Client: How does an antibody grip a greasy, largely helical surface bordered by acidic side chains? My target is integration host factor subunit alpha from Alphaproteobacteria.

Its sequence is: MTERTITRADLADALYKHLGLSRSESADLVELVLNTMTDQIVAGNTVKISGFGAFEVRQKGERIGRNPKTGVEVPITPRKVLTFRASHLLKEKMNKSS

The starting Fv is: VH: QVQLVQSGAEVKKPGSSVKVSCKASGGTFLGLVISWVRQAPGQGLEWMGWIFIIVDLTNYAQKFQGRVIITADESSNTAYMELNSLKSEDTAVYYCAKLHVSKDRRTGRITPTYFGIWGQGTMVTVSS VL: DIVLTQTPLSLPVSLGDQASISCRSSQSLLHSNGNTYLHWYLQKPGQSPKLLIYKVSNRASGVPDRFSGSGSGTDFTLKISRVEAEDLGVYFCSQTLKSQTTTFGAGTKLELK

Co-folded model of the target and the binder:
Amino acid sequence: MTERTITRADLADALYKHLGLSRSESADLVELVLNTMTDQIVAGNTVKISGFGAFEVRQKGERIGRNPKTGVEVPITPRKVLTFRASHLLKEKMNKSS
Amino acid sequence: QVQLVQSGAEVKKPGSSVKVSCKASGGTFLGLVISWVRQAPGQGLEWMGWIFIIVDLTNYAQKFQGRVIITADESSNTAYMELNSLKSEDTAVYYCAKLHVSKDRRTGRITPTYFGIWGQGTMVTVSS
Amino acid sequence: DIVLTQTPLSLPVSLGDQASISCRSSQSLLHSNGNTYLHWYLQKPGQSPKLLIYKVSNRASGVPDRFSGSGSGTDFTLKISRVEAEDLGVYFCSQTLKSQTTTFGAGTKLELK
């Protein structure tokens, strides 16, 4: 049983081999896609890739919590959470080969 | 060298939709980033959105969010822009353009820079 | 949104004149990577826009050296040292500072007196 981590280099190699792009063009395209997704996510936008899934950003707002031992109210600081939701097609592909 | 050839002029009624095509030739279609820009008669240029064809990733200008759909079809090497709920102020020439990206030599970061190759434009007239 | 304001909107010239077109941005176009994302396009009558200058001062391939761009921060200038007939048309500045959005100036029409 072999586990392998797929990297940016592996994605670029796949583009080079299958699309007729140069090695440099393939690496640049992978970088462009990832940087664009990052910029959108940092801005709080959903990134949806058809047939693959969607990356959604949720923000928990500041709210008042209560310490259960003391009863003292304290603020809970807001933060962003990134979630991924696989498309139906991807889920089918994941389960079809097993 | 990439070339972009667009579909012909269209006349539409208010409330309808239009779908403009942009056929690419030369180069590798999946490696393209295609933008859509419009120009009302006698007016300037207005960016509508783009598509990264390789991953079907779109980004739309806020003004058009909810009304514009940008797609691509690899089998025909064609990108599309569909604008819904047309109004008379949507009368314009619609262009597709290839987005050029540059690499920052200091950081290696890839950023979109300019529109290097443009289609010939498609006149869409919205009138009752 | 970043607003680009071009002046003048119309620039009548004679052939051989020097021409100067201004573009002012509502905010700095200097990116943290040190680049300034301000570009210039020319749209000749009946044609699609074509790139002239990218990142303030870099001429696109095939653009004559009579075209030059300058500026920094919020103020930018396109100069044509000797106007020729093929230079007539509408000039647009454009910014791509934020990768999600692109905006254009309203245009400057370069035309014969």
């Amino acid at each position: 049983m072999t586990e392998r981590t797929i990297t940016r280099a592996d994605l670029a190699d796949a583009l080079y081999k299958h699309l007729g792009l140069s090695r440099s063009e393939s690496a640049d395209l992978v970088e462009l896609v990832l940087n664009t997704m990052t910029d959108q996510i940092v801005a709080g936008n959903t990134v949806k890739i058809s047939g693959f899934g969607a990356f959604e950003v949720r923000q928990k707002g500041e709210r008042i919590g209560r310490n259960p031992k003391t009863g003292v109210e304290v603020p809970i600081t807001p933060r962003k959470v990134l979630t991924f939701r696989a498309s139906h097609l991807l889920k089918e592909k994941m389960n079809k080969s097993s | 060298q990439v070339q972009l050839v667009q579909s012909g002029a269209e006349v539409k009624k208010p409330g309808s939709s239009v779908k403009v095509s942009c056929k690419a030739s030369g180069g590798t279609f999946l490696g393209l980033v295609i933008s859509w820009v419009r120009q009302a008669p006698g007016q300037g240029l207005e960016w509508m959105g783009w598509i990264f064809i390789i991953v079907d990733l779109t980004n739309y200008a806020q003004k058009f969010q909810g009304r514009v759909i940008i797609t691509a079809d690899e089998s025909s090497n064609t990108a599309y822009m569909e604008l819904n709920s047309l109004k008379s102020e949507d009368t314009a020439v619609y262009y597709c353009a290839k987005l050029h990206v540059s690499k920052d030599r200091r950081t290696g970061r890839i950023t979109p820079t300019y529109f290097g190759i443009w289609g010939q434009g498609t006149m869409v007239t919205v009138s009752s | 949104d970043i607003v680009l304001t071009q002046t003048p909107l119309s620039l009548p010239v004679s052939l051989g004149d020097q021409a100067s077109i201004s573009c002012r941005s509502s905010q700095s176009l200097l990116h943290s990577n040190g680049n300034t994302y301000l570009h210039w396009y020319l749209q000749k009558p009946g044609q699609s826009p074509k790139l002239l200058i990218y990142k303030v001062s870099n001429r696109a391939s095939g653009v004559p050296d009579r075209f030059s761009g300058s500026g920094s921060g919020t103020d930018f200038t396109l100069k044509i040292s000797r106007v020729e007939a093929e230079d007539l048309g509408v000039y647009f500045c454009s910014q791509t500072l934020k990768s999600q959005t692109t905006t254009f100036g309203a245009g400057t029409k370069l035309e014969l007196k």

Consultant: It has to cover nonpolar groups without stranding charges away from water. All structures and outcomes here are computed, with no experimental backing. HC and LC mark the antibody's heavy and light chains, and numbering runs sequentially along each chain.

Client: How does the first candidate, HC K103I, fare against the starting design?

Consultant: Far worse, by prediction. HC Lys103 in CDR-H3 only grazes target Asp28, and the isoleucine version cannot be placed reliably. Losing a positive charge near that acid may be responsible.

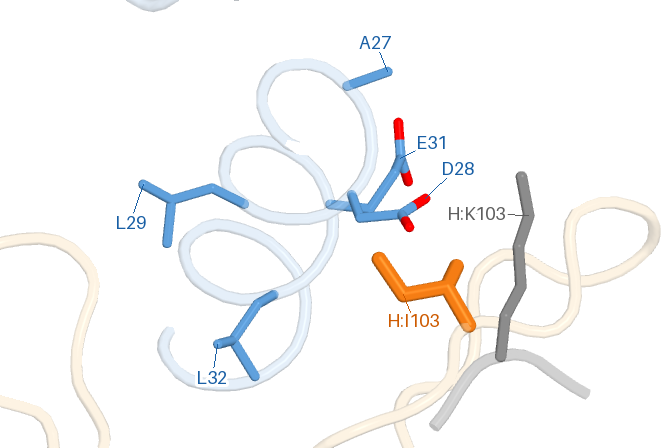
HC K103I near target Asp28, Glu31 and Leu32, with the old side chain gray, the new one orange and target residues blue. Throughout, dashed lines are the polar contacts of just the one model drawn; the text follows the consensus of the predictions, so the two can differ.

Client: Is HC I54T a stronger binder than the incumbent, our best design so far?

Consultant: No, it is predicted to be weaker. HC Ile54 in CDR-H2 rests against target Leu15 and Leu29, while threonine yields no dependable binding arrangement. A smaller, polar side chain probably suits those leucines poorly.

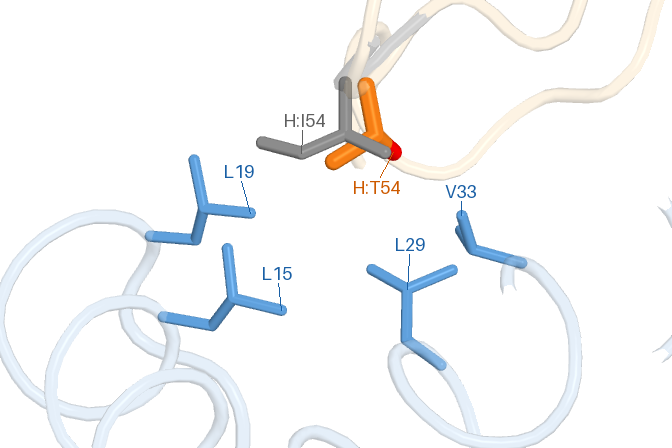
HC I54T with target Leu15, Leu19, Leu29 and Val33.

Client: Is LC T101Q likely to harm binding?

Consultant: No, it is expected to be neutral. Neither threonine nor glutamine at this CDR-L3 position keeps contact with the target.

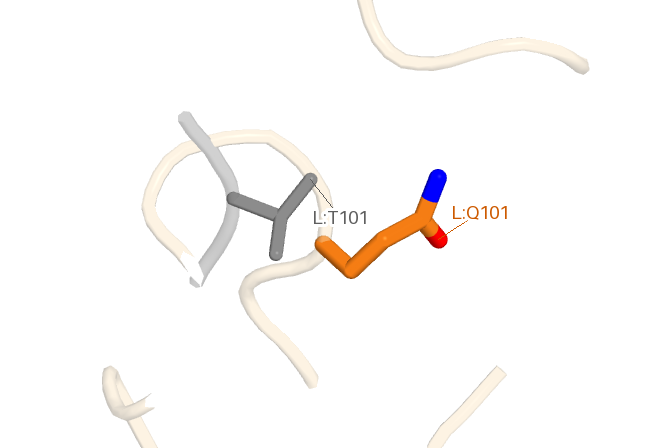
LC T101Q, with no target residue close enough to draw.

Client: HC T28I would impair recognition. True?

Consultant: Not true; predicted recognition holds steady. This CDR-H1 residue shifts from target Leu19 and Leu21 to Gly20 and Leu21, apparently an even trade.

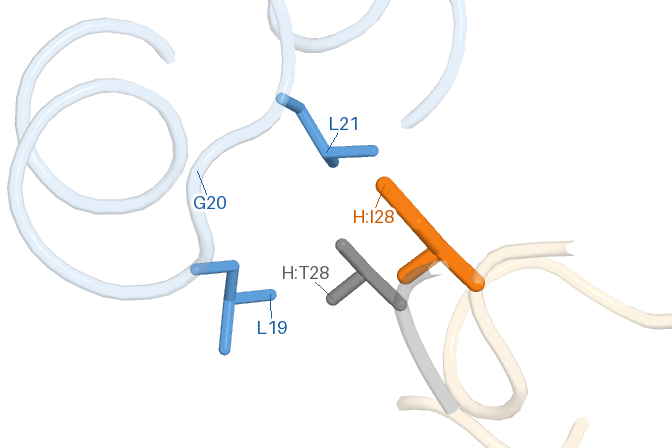
HC T28I beside target Leu19, Gly20 and Leu21.

Client: How does HC I110T compare with the incumbent?

Consultant: About equally, as modelled. HC Ile110 in CDR-H3 lies against target Asp28, Glu31 and Leu32. Threonine loses the leucine but hydrogen-bonds to the acids, which plausibly compensates.

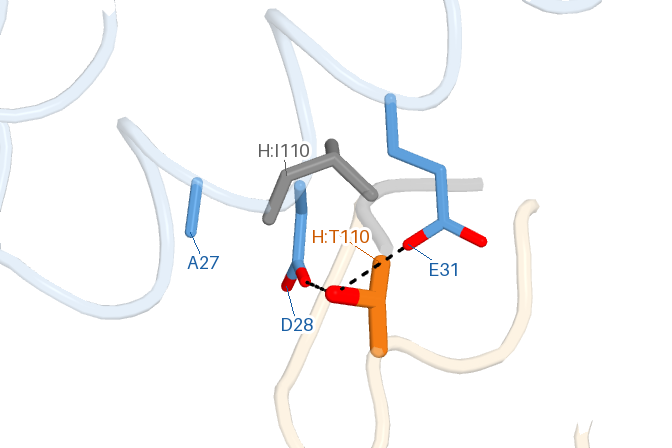
HC I110T near target Asp28 and Glu31, with the old binder laid onto the new pose.

Client: Does HC I54P bind more strongly?

Consultant: No, predicted binding is far weaker. Where isoleucine meets target Leu15 and Leu29, proline gives no trustworthy complex. Its ring reaches less far and may distort the loop. The starting design remains the incumbent.

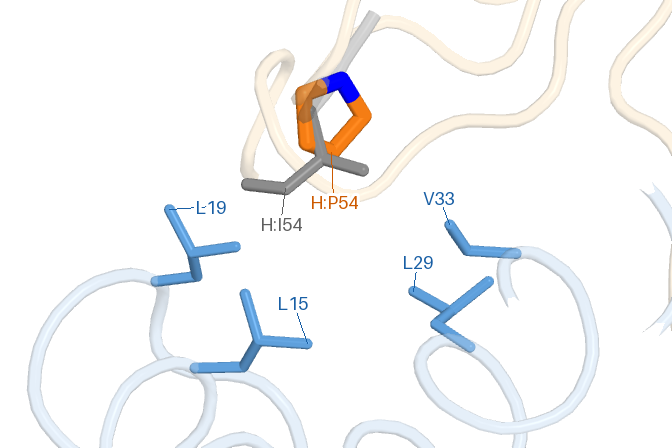
HC I54P with target Leu15, Leu19, Leu29 and Val33.

Client: Is HC F52L likely to be harmful?

Consultant: No, it is predicted to help, and this candidate becomes the incumbent. Leucine in CDR-H2 keeps phenylalanine's contacts with target Leu32, Val33 and Thr36, while HC Leu57 now reaches Thr36. Replacing the rigid ring may let the loop settle better against the helix.

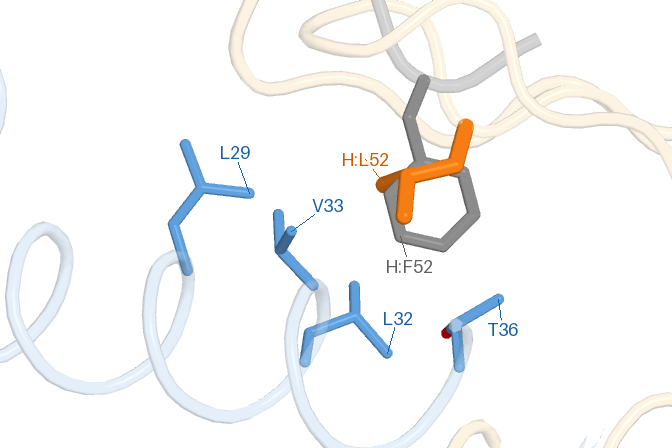
HC F52L facing target Leu32, Val33 and Thr36.

Client: HC R109K would impair recognition. Is that so?

Consultant: No, computed recognition is about the same. HC Arg109 in CDR-H3 forms a salt bridge with target Asp39, whereas lysine has no lasting contact. A new hydrogen bond from the HC Ile110 backbone to target Asn35 may offset the loss. Arginine stays.

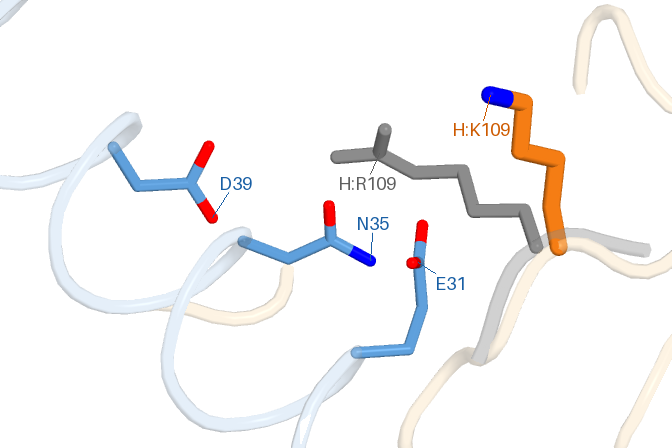
HC R109K near target Glu31, Asn35 and Asp39.

Client: How does HC G31A fare?

Consultant: Better, by prediction, so it is carried forward with HC F52L. Glycine in CDR-H1 hardly reaches target Leu29, while alanine sits against Leu21. Elsewhere, HC Lys103 gains a salt bridge with target Asp28, and HC Thr28 loses its packing against target Leu19 and its hydrogen bond to that residue's backbone. The benefit could come from the added methyl, the salt bridge or both.

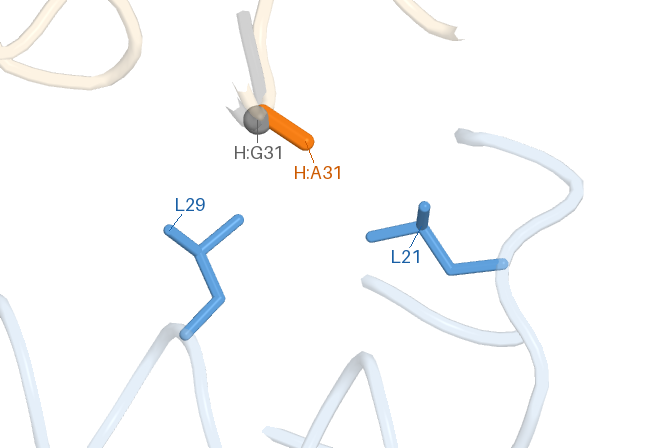
HC G31A beside target Leu21 and Leu29.

Client: On this incumbent, does HC K103I give a stronger binder?

Consultant: No, it is modelled as weaker. Isoleucine touches target Asp28 and Glu31 but gives up the salt bridge to Asp28. Hydrocarbon seems a poor replacement for a positive charge beside these carboxylates.

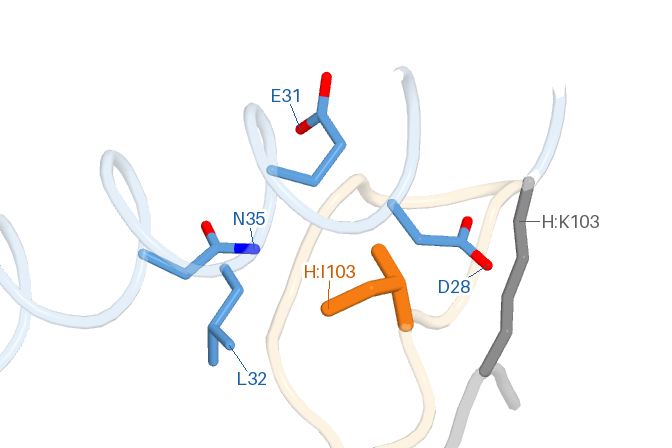
HC K103I with target Asp28, Glu31, Leu32 and Asn35.

Client: Is HC A31I likely to hurt binding?

Consultant: Yes, the predicted harm is large. Isoleucine keeps target Leu21 and adds Leu29, and HC Asn59 reaches target Gln40, but HC Thr28 loses Leu21. The branched side chain may crowd a space that suits a methyl, shifting the interface despite the added contacts.

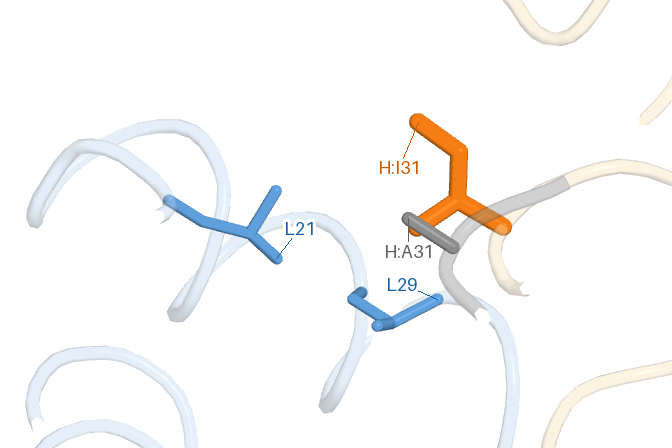
HC A31I beside target Leu21 and Leu29.

Client: HC L30M would impair recognition. True?

Consultant: Not true; recognition is expected to hold. Both nonpolar side chains meet target Leu19 from CDR-H1, so they appear to do the same job. Leucine stays.

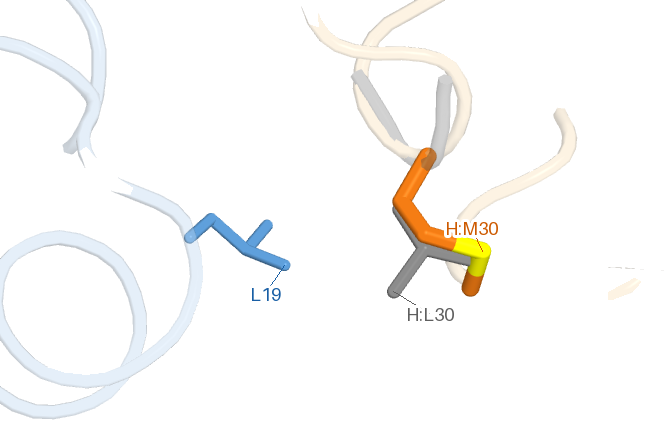
HC L30M next to target Leu19.

Client: How does HC I110W fare against the incumbent?

Consultant: It is predicted to fare worse. Tryptophan fails to keep isoleucine's contacts with target Asp28, Glu31 and Leu32, and the salt bridge from HC Lys103 to Asp28 also goes. The indole is probably too bulky to sit here.

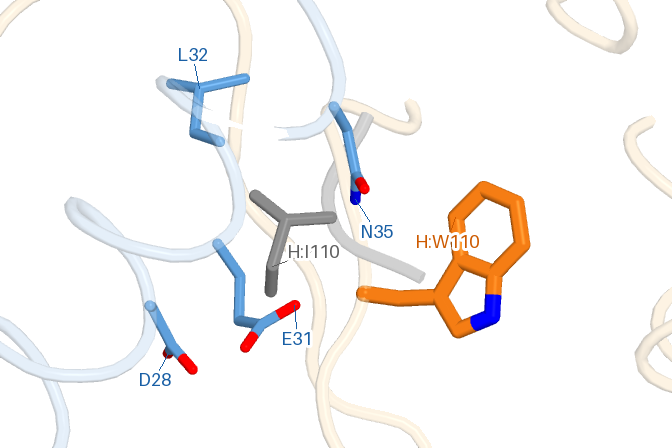
HC I110W near target Asp28, Glu31, Leu32 and Asn35.

Client: Is the HC I54A candidate a stronger binder?

Consultant: No, its computed binding is far weaker. The incumbent's isoleucine presses against target Leu29, while alanine only brushes Leu29 and Val33. Together with threonine and proline, this suggests that the position needs nonpolar reach.

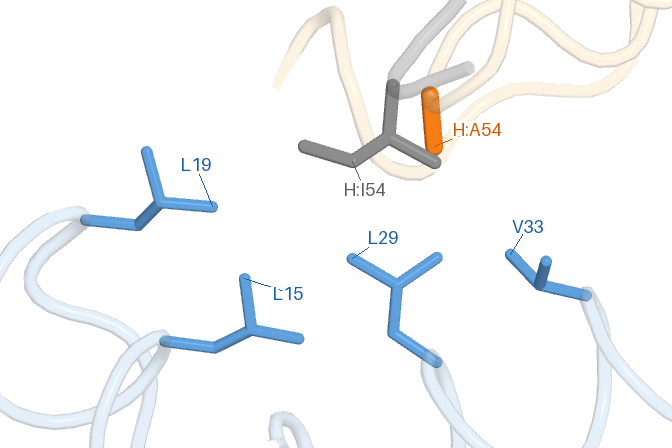
HC I54A with target Leu15, Leu19, Leu29 and Val33.

Client: Is LC Q100F likely to be harmful?

Consultant: No, the prediction is neutral. In the incumbent, this CDR-L3 glutamine has no persistent target contact. Phenylalanine reaches target Gln40 and Ala43, and the contacts do not explain why that brings no gain.

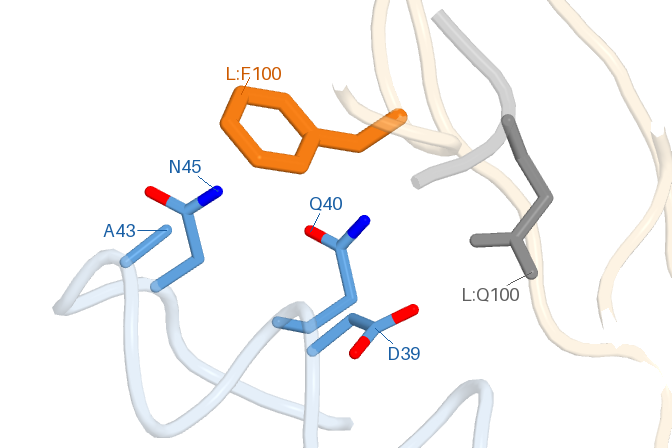
LC Q100F near target Gln40 and Ala43, with the old binder laid onto the new pose.

Client: HC D56S would impair recognition. Does that hold?

Consultant: No, modelled recognition stays level. HC Asp56 in CDR-H2 now only skims target Ser50, and serine makes no stable contact, so there seems little to lose.

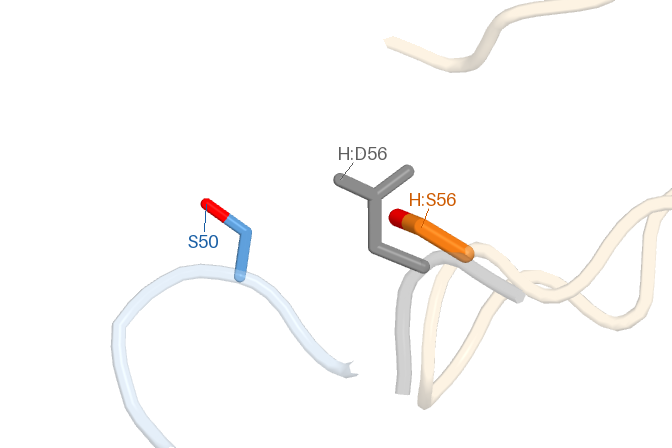
HC D56S near target Ser50.

Client: How does HC P112I compare?

Consultant: About equally, by prediction. This CDR-H3 proline has no consistent target contact. Isoleucine reaches target Leu32, but HC Leu57 loses target Val47, and the changes may cancel. The incumbent stands.

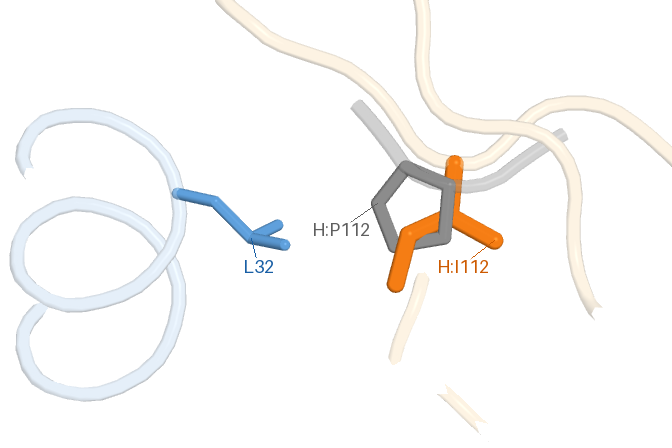
HC P112I beside target Leu32.

Client: Which design is best overall?

Consultant: The one carrying the substitutions HC F52L and HC G31A. It is predicted to be far better than the start, with moderate confidence in its interface.

Its sequence is: VH: QVQLVQSGAEVKKPGSSVKVSCKASGGTFLALVISWVRQAPGQGLEWMGWILIIVDLTNYAQKFQGRVIITADESSNTAYMELNSLKSEDTAVYYCAKLHVSKDRRTGRITPTYFGIWGQGTMVTVSS VL: DIVLTQTPLSLPVSLGDQASISCRSSQSLLHSNGNTYLHWYLQKPGQSPKLLIYKVSNRASGVPDRFSGSGSGTDFTLKISRVEAEDLGVYFCSQTLKSQTTTFGAGTKLELK

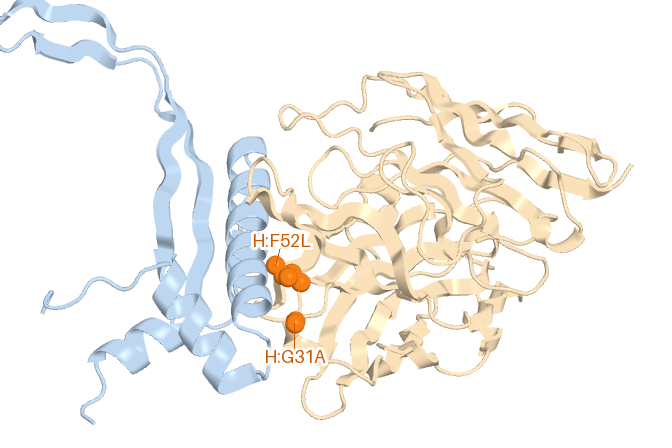
The final complex, with the target pale blue, the binder pale orange and the HC G31A and HC F52L side chains as orange spheres.

Client: What does this target want from a binder?

Consultant: The predictions favor a nonpolar core built on CDR-H2. HC Leu52, preferred to phenylalanine, covers target Leu32, Val33 and Thr36, and HC Ile54 meets target Leu29. HC Trp50, Val55 and Leu57, with HC Val101 from CDR-H3, extend that surface, though no candidate varies them. Toward target Leu19 and Leu21, the favored residues are leucine or methionine at HC 30 and a small alanine at HC 31.

At the acidic border, the predictions favor HC Lys103 opposite target Asp28 and a modest branched residue, isoleucine or threonine, at HC 110. LC Ser99, also unvaried, hydrogen-bonds to target Asp39. Extra hydrophobic contact at LC 100 or HC 112 brings no predicted gain. The changes they disfavor are a shorter side chain or proline at HC 54, isoleucine in place of the charge at HC 103, and excess bulk at HC 31 or HC 110.